# Designing a minibinder for an FBA_2 domain

How can a small protein grip a site that mixes exposed strand backbone, greasy side chains and charged loops? Binding displaces water, so buried polar groups need new partners and nonpolar surfaces need a close fit. The target here is an FBA_2 domain-containing protein from Caenorhabditis tropicalis, and the binder has 74 residues.

Target sequence: MSIHNLMEVDCGLLFIAKSRLTNEDVNLFLNQWMNGGNPKLRRLYLRLKHFILGTILNGIEGIWRDDHDWITYTSFDNLKCQFNSSFEIRRNDGTIASIVSTGRFEQQDFSVYIWPDYKGVPYPLNTNDYE

Starting binder: SNPAGLEERVFKDSSGNLMHVFIVSDPDVSDELLEILRSVGVEEEDLEMIRDAFEAIKESGNMEDPVAVVVQDD

The predicted pose of the binder on its target:
């Protein structure tokens, strides 16, 4: 039940620097966020040693974005985060988050960027995907 | 024992292991947090990322919402 306690942490930026969290814990966190948890959260970062993306995204509806153009997310305090590949999910209120996984072999960086970014820039929608 | 602007909450996971959540509301305490994180074995790569975030916050002169850092015992 440790992941439930993280939902009660009121923060904008969450680093999970060292943990025993499982892929199933991350899946549960994402589902809880989609249902209204952590309403001030803007960015999550964590690293998993035994990364299984299929488990993390199990039962989560979303859209893979494999665009060639870089998306820039201006994070907390003007840090610019750039990515060109992500899994897009939607919260029950319509808020969009980008899930970005980078890394090699067993060292996977896992980030969640919640839109609009810290400068108020909205997610760059491809209108054909949401009609 | 923790300076103002650094709060610690402790939770147990389902196996009974402690999970420490450090909540920073004043970026000036980031050096003290980074020492704690290093002492419990957070990798230098992750420490550098956290340090960079706090340096950016200090440069902007404003912290809107807290930063939380989670560490779990081995």
């Amino acid at each position: 039940m440790s992941i439930h306690n993280l939902m009660e942490v009121d923060c904008g930026l969450l680093f999970i620097a060292k943990s025993r969290l499982t892929n199933e814990d991350v899946n549960l966190f994402l589902n809880q966020w989609m249902n209204g948890g952590n309403p001030k959260l803007r960015r999550l970062y964590l690293r998993l040693k035994h990364f299984i993306l299929g488990t993390i995204l199990n039962g989560i509806e979303g859209i893979w974005r494999d665009d060639h153009d870089w998306i820039t997310y201006t994070s907390f305090d003007n840090l610019k985060c750039q990515f060109n590949s992500s899994f897009e999910i939607r919260r029950n209120d319509g808020t969009i988050a980008s899930i970005v996984s980078t890394g090699r072999f067993e060292q996977q960086d896992f980030s969640v960027y919640i839109w609009p970014d810290y400068k108020g820039v909205p997610y760059p929608l491809n209108t054909n995907d949401y009609e | 024992s923790n300076p103002a602007g650094l709060e610690e909450r402790v939770f147990k996971d389902s196996s009974g292991n402690l999970m420490h959540v450090f909540i920073v509301s004043d970026p000036d305490v980031s050096d003290e947090l980074l020492e704690i994180l290093r002492s419990v074995g957070v990798e230098e790569e992750d420490l550098e990322m956290i340090r960079d975030a706090f340096e950016a916050i200090k440069e902007s002169g404003n912290m809107e919402d807290p930063v939380a850092v989670v560490v779990q015992d081995d």

All structures are modelled, so every effect on binding is a prediction, not a measurement. Each step makes swaps in the baseline, the best binder so far. Swaps come in groups, so individual explanations are inferences.

## Step 1

Problem: What do Ser14Arg, Val21Ile and Glu45His do?

Solution: The modelled interface holds steady. Ile21, on the second strand, adds target Leu6 to its Val9 contact, and Arg14 meets target Met1. His45 loses the salt bridge to target Arg47, perhaps offsetting that packing.

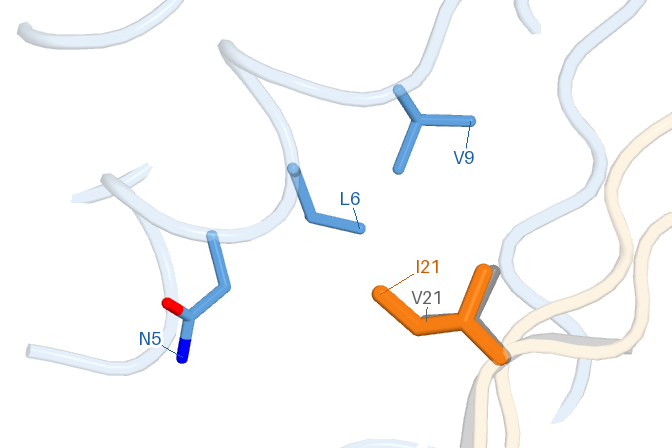
Val21Ile near target Leu6 and Val9, with the old side chain gray, the new one orange and target residues blue. Only one of the repeated predictions is pictured each time, with dashes for its possible hydrogen bonds; a bond that most other predictions lack is treated as absent in the text.

## Step 2

Problem: How do the helix swaps Val40Ile and Ala56Val fare?

Solution: They bring a predicted loss. Ile40 drops the backbone hydrogen bond to target Lys18. Val56 trades target Leu79 for polar Asp77 and Asn78, probably poorer company for a nonpolar side chain.

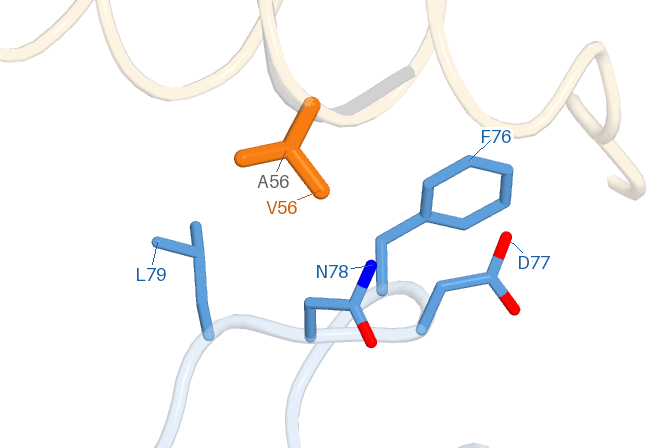
Ala56Val near target Asp77, Asn78 and Leu79.

## Step 3

Problem: What follows from Val42Ile and Met63Gln, both in loops?

Solution: The modelled interface deteriorates. Ile42 shifts from target Ala17 to Lys18, and binder Val40 loses its hydrogen bond there, suggesting limited room. Position 63 makes no lasting contact either way.

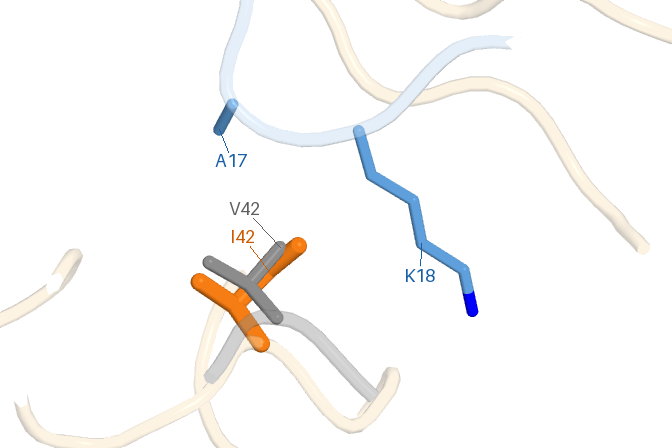
Val42Ile near target Ala17 and Lys18.

## Step 4

Problem: How does the third strand take Val67Ser and Gln72Arg?

Solution: The predicted loss is large. Small, polar Ser67 loses target Phe15, and binder Val70 loses a backbone bond to target Lys18. Arg72's new salt bridge with target Asp25 apparently cannot compensate.

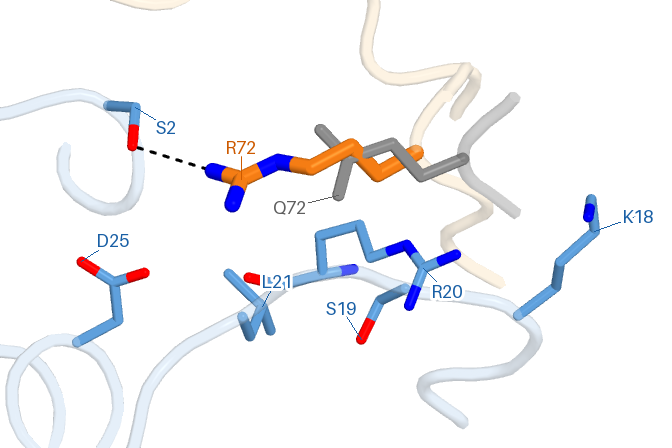
Gln72Arg near target Lys18, Arg20 and Asp25.

## Step 5

Problem: Do Asn17Gln, Asn62Thr and Val70Thr help or hurt?

Solution: They are expected to hurt. Thr70 keeps its backbone bonds and meets target Leu6 but loses Ile16; its hydroxyl may suit these greasy surroundings poorly. Gln17 only grazes target Arg20, while position 62 stays off the interface.

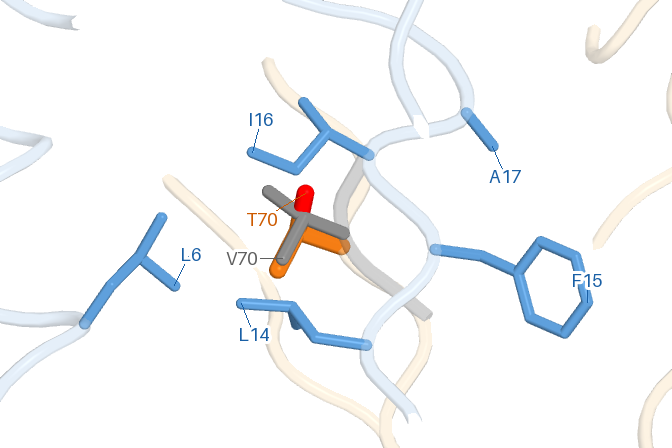
Val70Thr near target Leu6 and Ile16.

## Step 6

Problem: What comes of Glu64Gln, Val67Gly and Gln72Ile?

Solution: The modelled interface deteriorates sharply. Gly67 has no side chain to cover target Leu13 and Phe15, and glycine tends to destabilize strands. Ile72 loses the hydrogen bond to target Arg20's backbone. Gln64 makes no lasting contact.

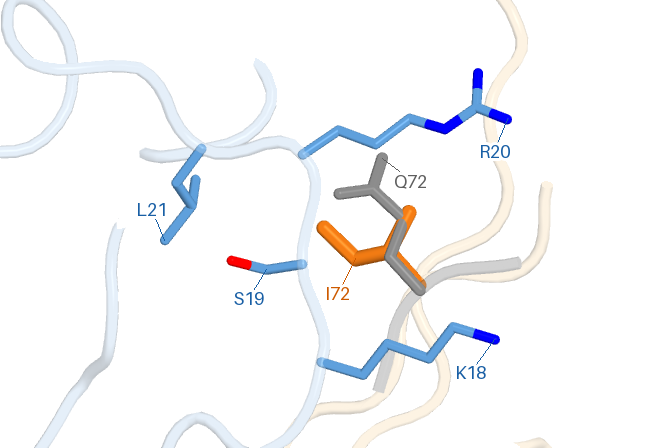
Gln72Ile near target Ser19 and Arg20.

## Step 7

Problem: What happens with Val40Lys, Val69Lys and Gln72His?

Solution: A large loss is predicted, with no reliable binding arrangement to inspect. Val69 lies against target Phe15 in the baseline, so a charge there may be costly. Both lysines could also repel target Lys18.

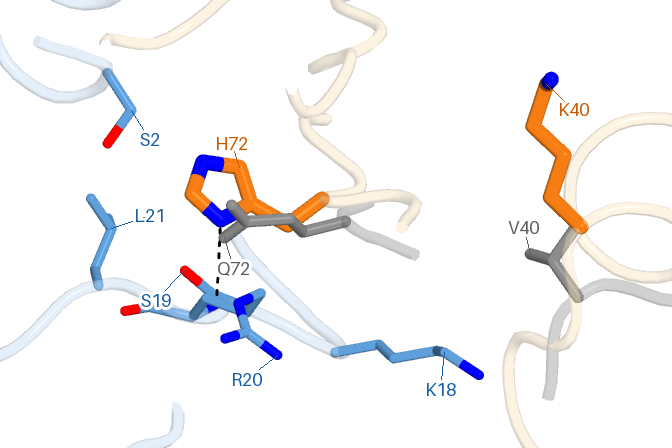
Gln72His and Val40Lys with target Lys18, Ser19 and Arg20.

## Step 8

Problem: How do Phe11Leu, Asp52Ala and Ala68Leu perform?

Solution: They are expected to hurt badly. Leu68, on the third strand, reaches target Val9 and Leu14, while binder Met19 and Val21 lose target Leu6 and Val9. Its bulk may push the second strand away. Leu11 keeps target Asn5, and position 52 stays peripheral.

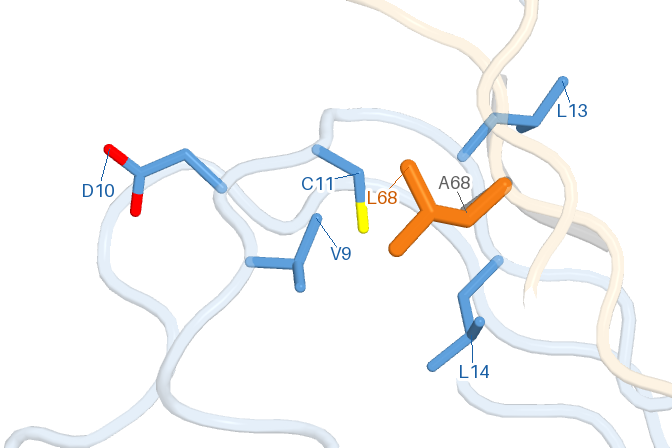
Ala68Leu near target Val9, Cys11 and Leu14.

## Step 9

Problem: What is the effect of Phe11Trp, Ile23Tyr and Glu64Leu?

Solution: The result is a large predicted loss. Trp11 and Tyr23 keep their target partners, Asn5 and Val9, and Leu64 finds none. The contacts do not explain this outcome.

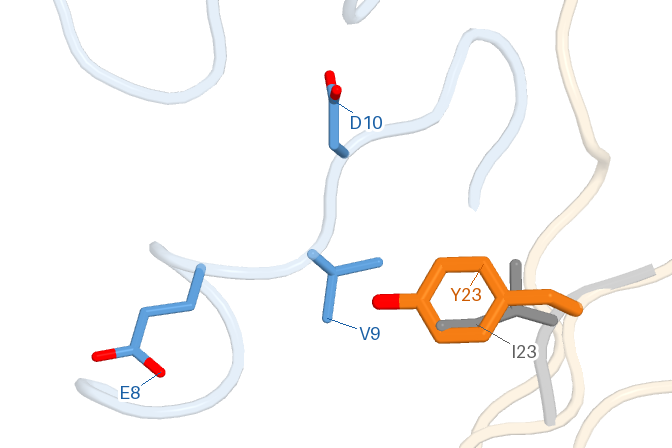
Ile23Tyr near target Glu8, Val9 and Asp10.

## Step 10

Problem: Where do Asn17Lys, Ala53Ser and Glu64Pro lead?

Solution: The modelled interface improves, and all three enter the baseline. Ser53, on the second helix, keeps target Phe15 and hydrogen-bonds to Asp77. Pro64 brings its loop against target Phe76 and Tyr118, possibly stiffening it too. Lys17 stays against target Arg20, which gains a salt bridge from binder Asp13.

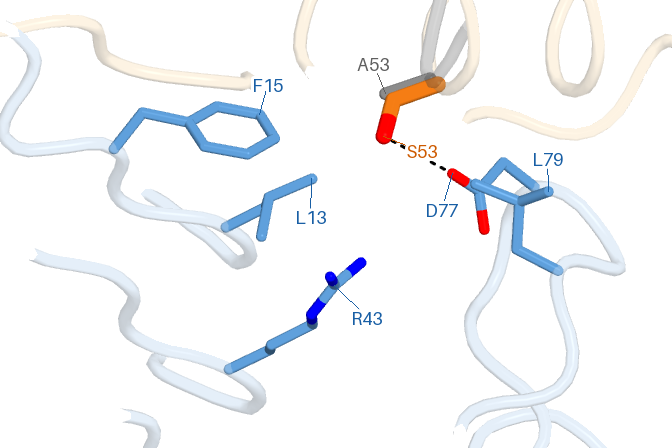
Ala53Ser near target Phe15 and Asp77.

## Step 11

Problem: How do Ile50His, Asp73Asn and Asp74Tyr compare with this baseline?

Solution: They bring a steep predicted loss. The binder's tail sheds two negative charges, a backbone bond to target Arg20 and the salt bridge to Lys18. His50 still meets target Phe15, but binder Met49 no longer does, suggesting a disturbed hydrophobic cluster.

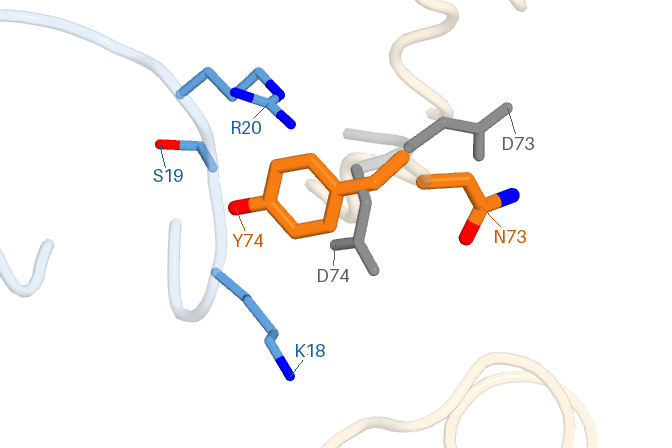
Asp74Tyr and Asp73Asn near target Lys18 and Arg20.

## Step 12

Problem: What do Asp13Glu and Met63Val change?

Solution: They are expected to hurt. Glu13 keeps the salt bridge to target Arg20 and adds Ser2, while Val63 loses a glancing contact with target Phe76. Binder Ile23 and Ala56 each lose a partner, but the cause is unclear.

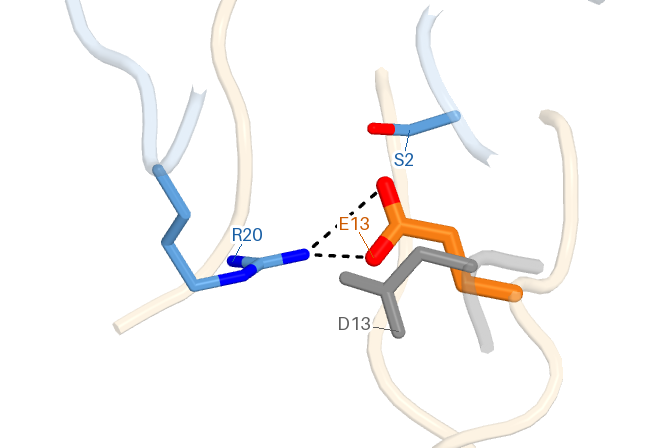
Asp13Glu near target Ser2 and Arg20.

## Step 13

Problem: What results from Ser15Ala and Ile50Leu?

Solution: The prediction is essentially unchanged. Leu50 preserves hydrophobic packing on target Phe15, although binder Ser53 and Val67 slip off that ring. Ala15 gives up only a faint contact with target Arg20.

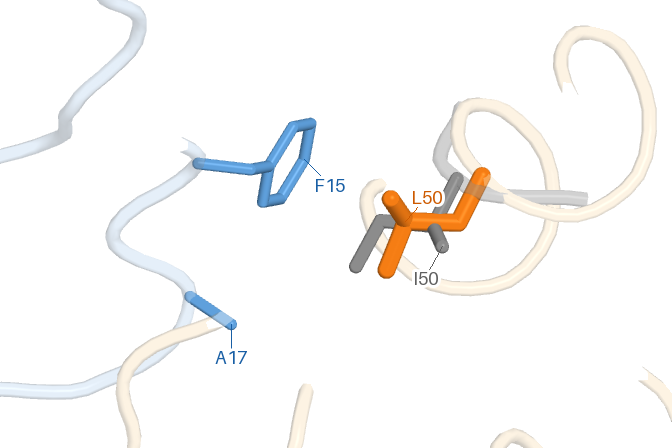
Ile50Leu near target Phe15 and Ala17.

## Step 14

Problem: How do Glu43Asp, Ala56Met and Ala68His turn out?

Solution: The modelled interface deteriorates. Asp43 keeps a salt bridge to target Arg47, but Met56 loses target Leu79. His68 reaches target Val9 while binder Met19 loses target Ser2 and Leu6, again suggesting crowding at 68.

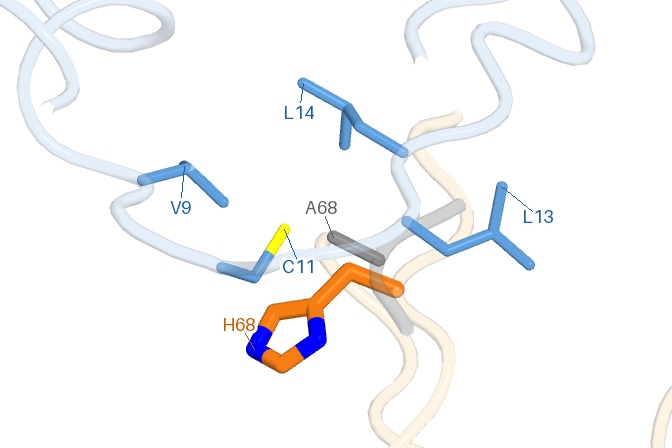
Ala68His near target Val9 and Cys11.

## Step 15

Problem: What should we expect from Ser14Met, Ala68Ile and Val70Glu?

Solution: The predicted loss is severe, and the model finds no trustworthy placement. Ile68 may crowd the strand pairing, and Glu70 would put a charge where valine meets target Leu6 and Ile16.

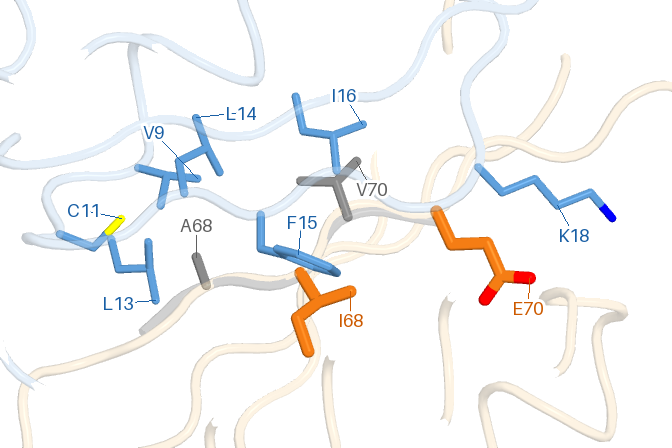
Val70Glu and Ala68Ile with target Val9, Cys11 and Ile16.

## Step 16

Problem: Do Glu45Trp, Pro64Val and Val69Tyr help or hurt?

Solution: Together they give a predicted loss. Trp45 cannot form the salt bridge to target Arg47, and Val64 loses target Phe76 and Tyr118. Tyr69 keeps target Phe15, though its bulk may displace binder Ser53 from that ring.

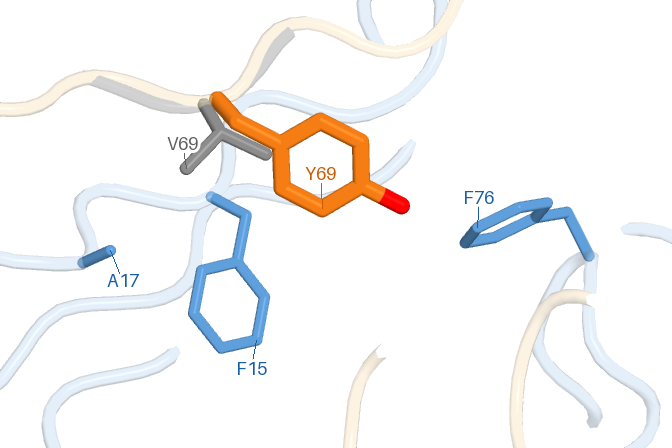
Val69Tyr near target Phe15 and Phe76.

## Step 17

Problem: What do Asp46Glu, Met49Gln and Gln72Leu produce?

Solution: The modelled interface is about as good as before. Glu46 trades its salt bridge with target Arg47 for a hydrogen bond to Lys18's backbone, and Gln49 loses target Phe15. Leu72 packs more widely, reaching target Ile16 and Leu21, which may compensate.

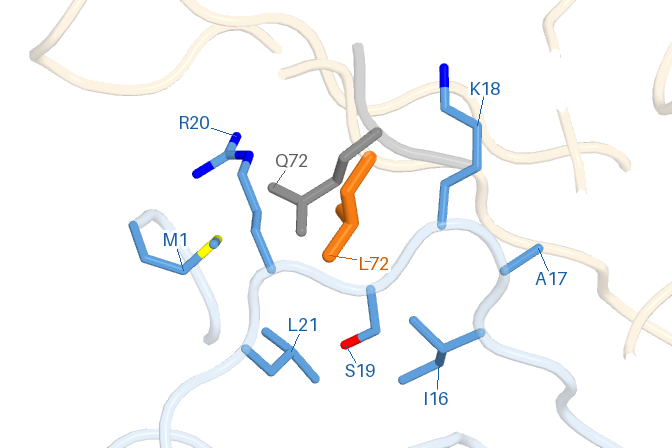
Gln72Leu near target Ile16, Arg20 and Leu21.

## Step 18

Problem: How do Val40Leu, Ser60Ala and Gln72His fare?

Solution: No real change is predicted. Leu40 keeps the backbone bond to target Lys18, His72 hydrogen-bonds to the target backbone at Lys18 and Arg20, and Ala60 loses only glancing contacts. This points toward the lysines as the trouble in step 7.

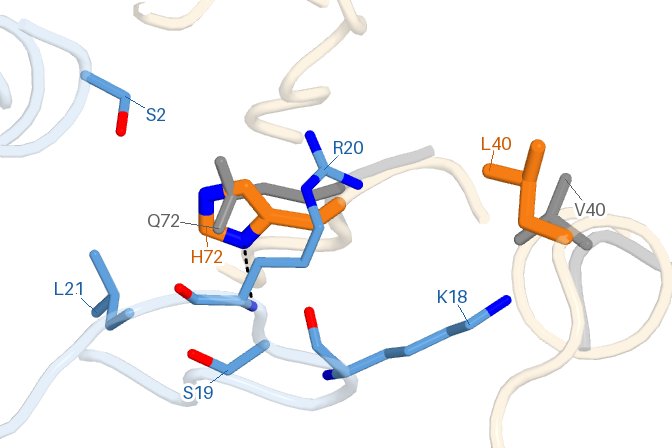
Gln72His and Val40Leu near target Lys18 and Arg20.

## Step 19

Problem: What follows from Asp13Gly and Gln72Glu?

Solution: They yield a predicted gain, and both join the baseline. Glu72 keeps its hydrogen bonds and packs against target Arg20. Its charge plausibly suits this basic loop, although no salt bridge appears. Gly13 gives up its bridge to Arg20, and binder Ser53 loses its bond to target Asp77, so neither seems essential.

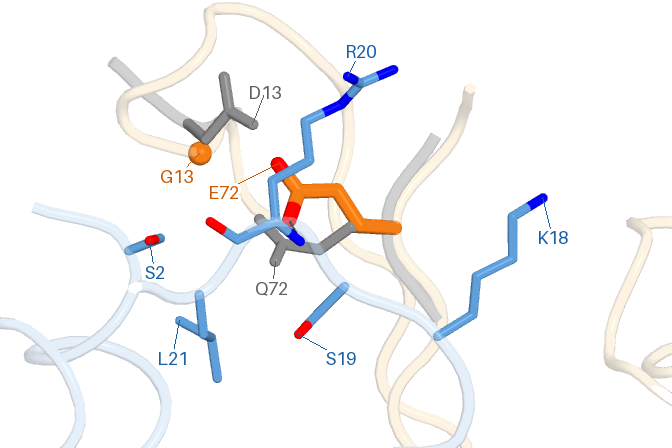
Gln72Glu and Asp13Gly near target Ser2, Lys18 and Arg20.

## What this target wants

The best design carries Asp13Gly, Asn17Lys, Ala53Ser, Glu64Pro and Gln72Glu. Its interface is modelled with confidence and is a large predicted gain over the start.

Final binder: SNPAGLEERVFKGSSGKLMHVFIVSDPDVSDELLEILRSVGVEEEDLEMIRDSFEAIKESGNMPDPVAVVVEDD

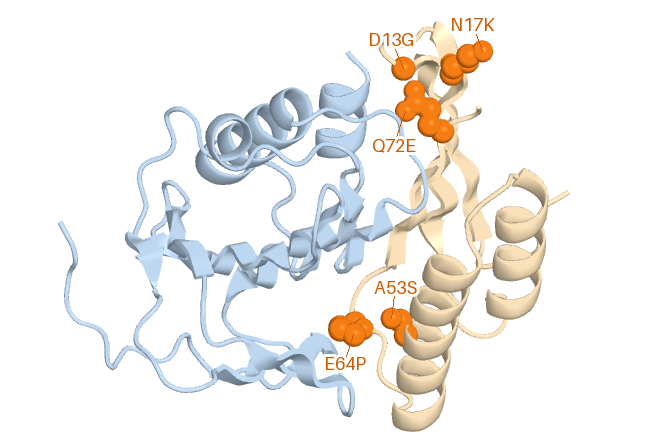
The final complex, with the target pale blue, the binder pale orange and changed side chains as orange spheres.

The predictions favor backbone pairing of binder residues 66 to 72 along the target from Gly12 to Lys18. On that strand, they favor a small alanine at 68 and valines at 67, 69 and 70. Binder 67 and 69 join Met49, an aliphatic residue at 50 and a small one at 53 around target Phe15. Binder Met19, Val21 and Ile23 cover target Leu6 and Val9, while Ala56 meets target Leu79 and Pro64 meets target Tyr118.

At the edges, they favor acids: binder Glu45 and Asp46 for target Arg47, and Glu72 and Asp74 near target Lys18 and Arg20. Position 72 also tolerates leucine or histidine. Binder Lys17 ends up near the like charge of target Arg20, so it may be no asset.

Although no swap is tested alone, the predictions argue against bulk at 56 or 68, a smaller residue at 67, charges at 69 or 70, and stripping the tail of its acids.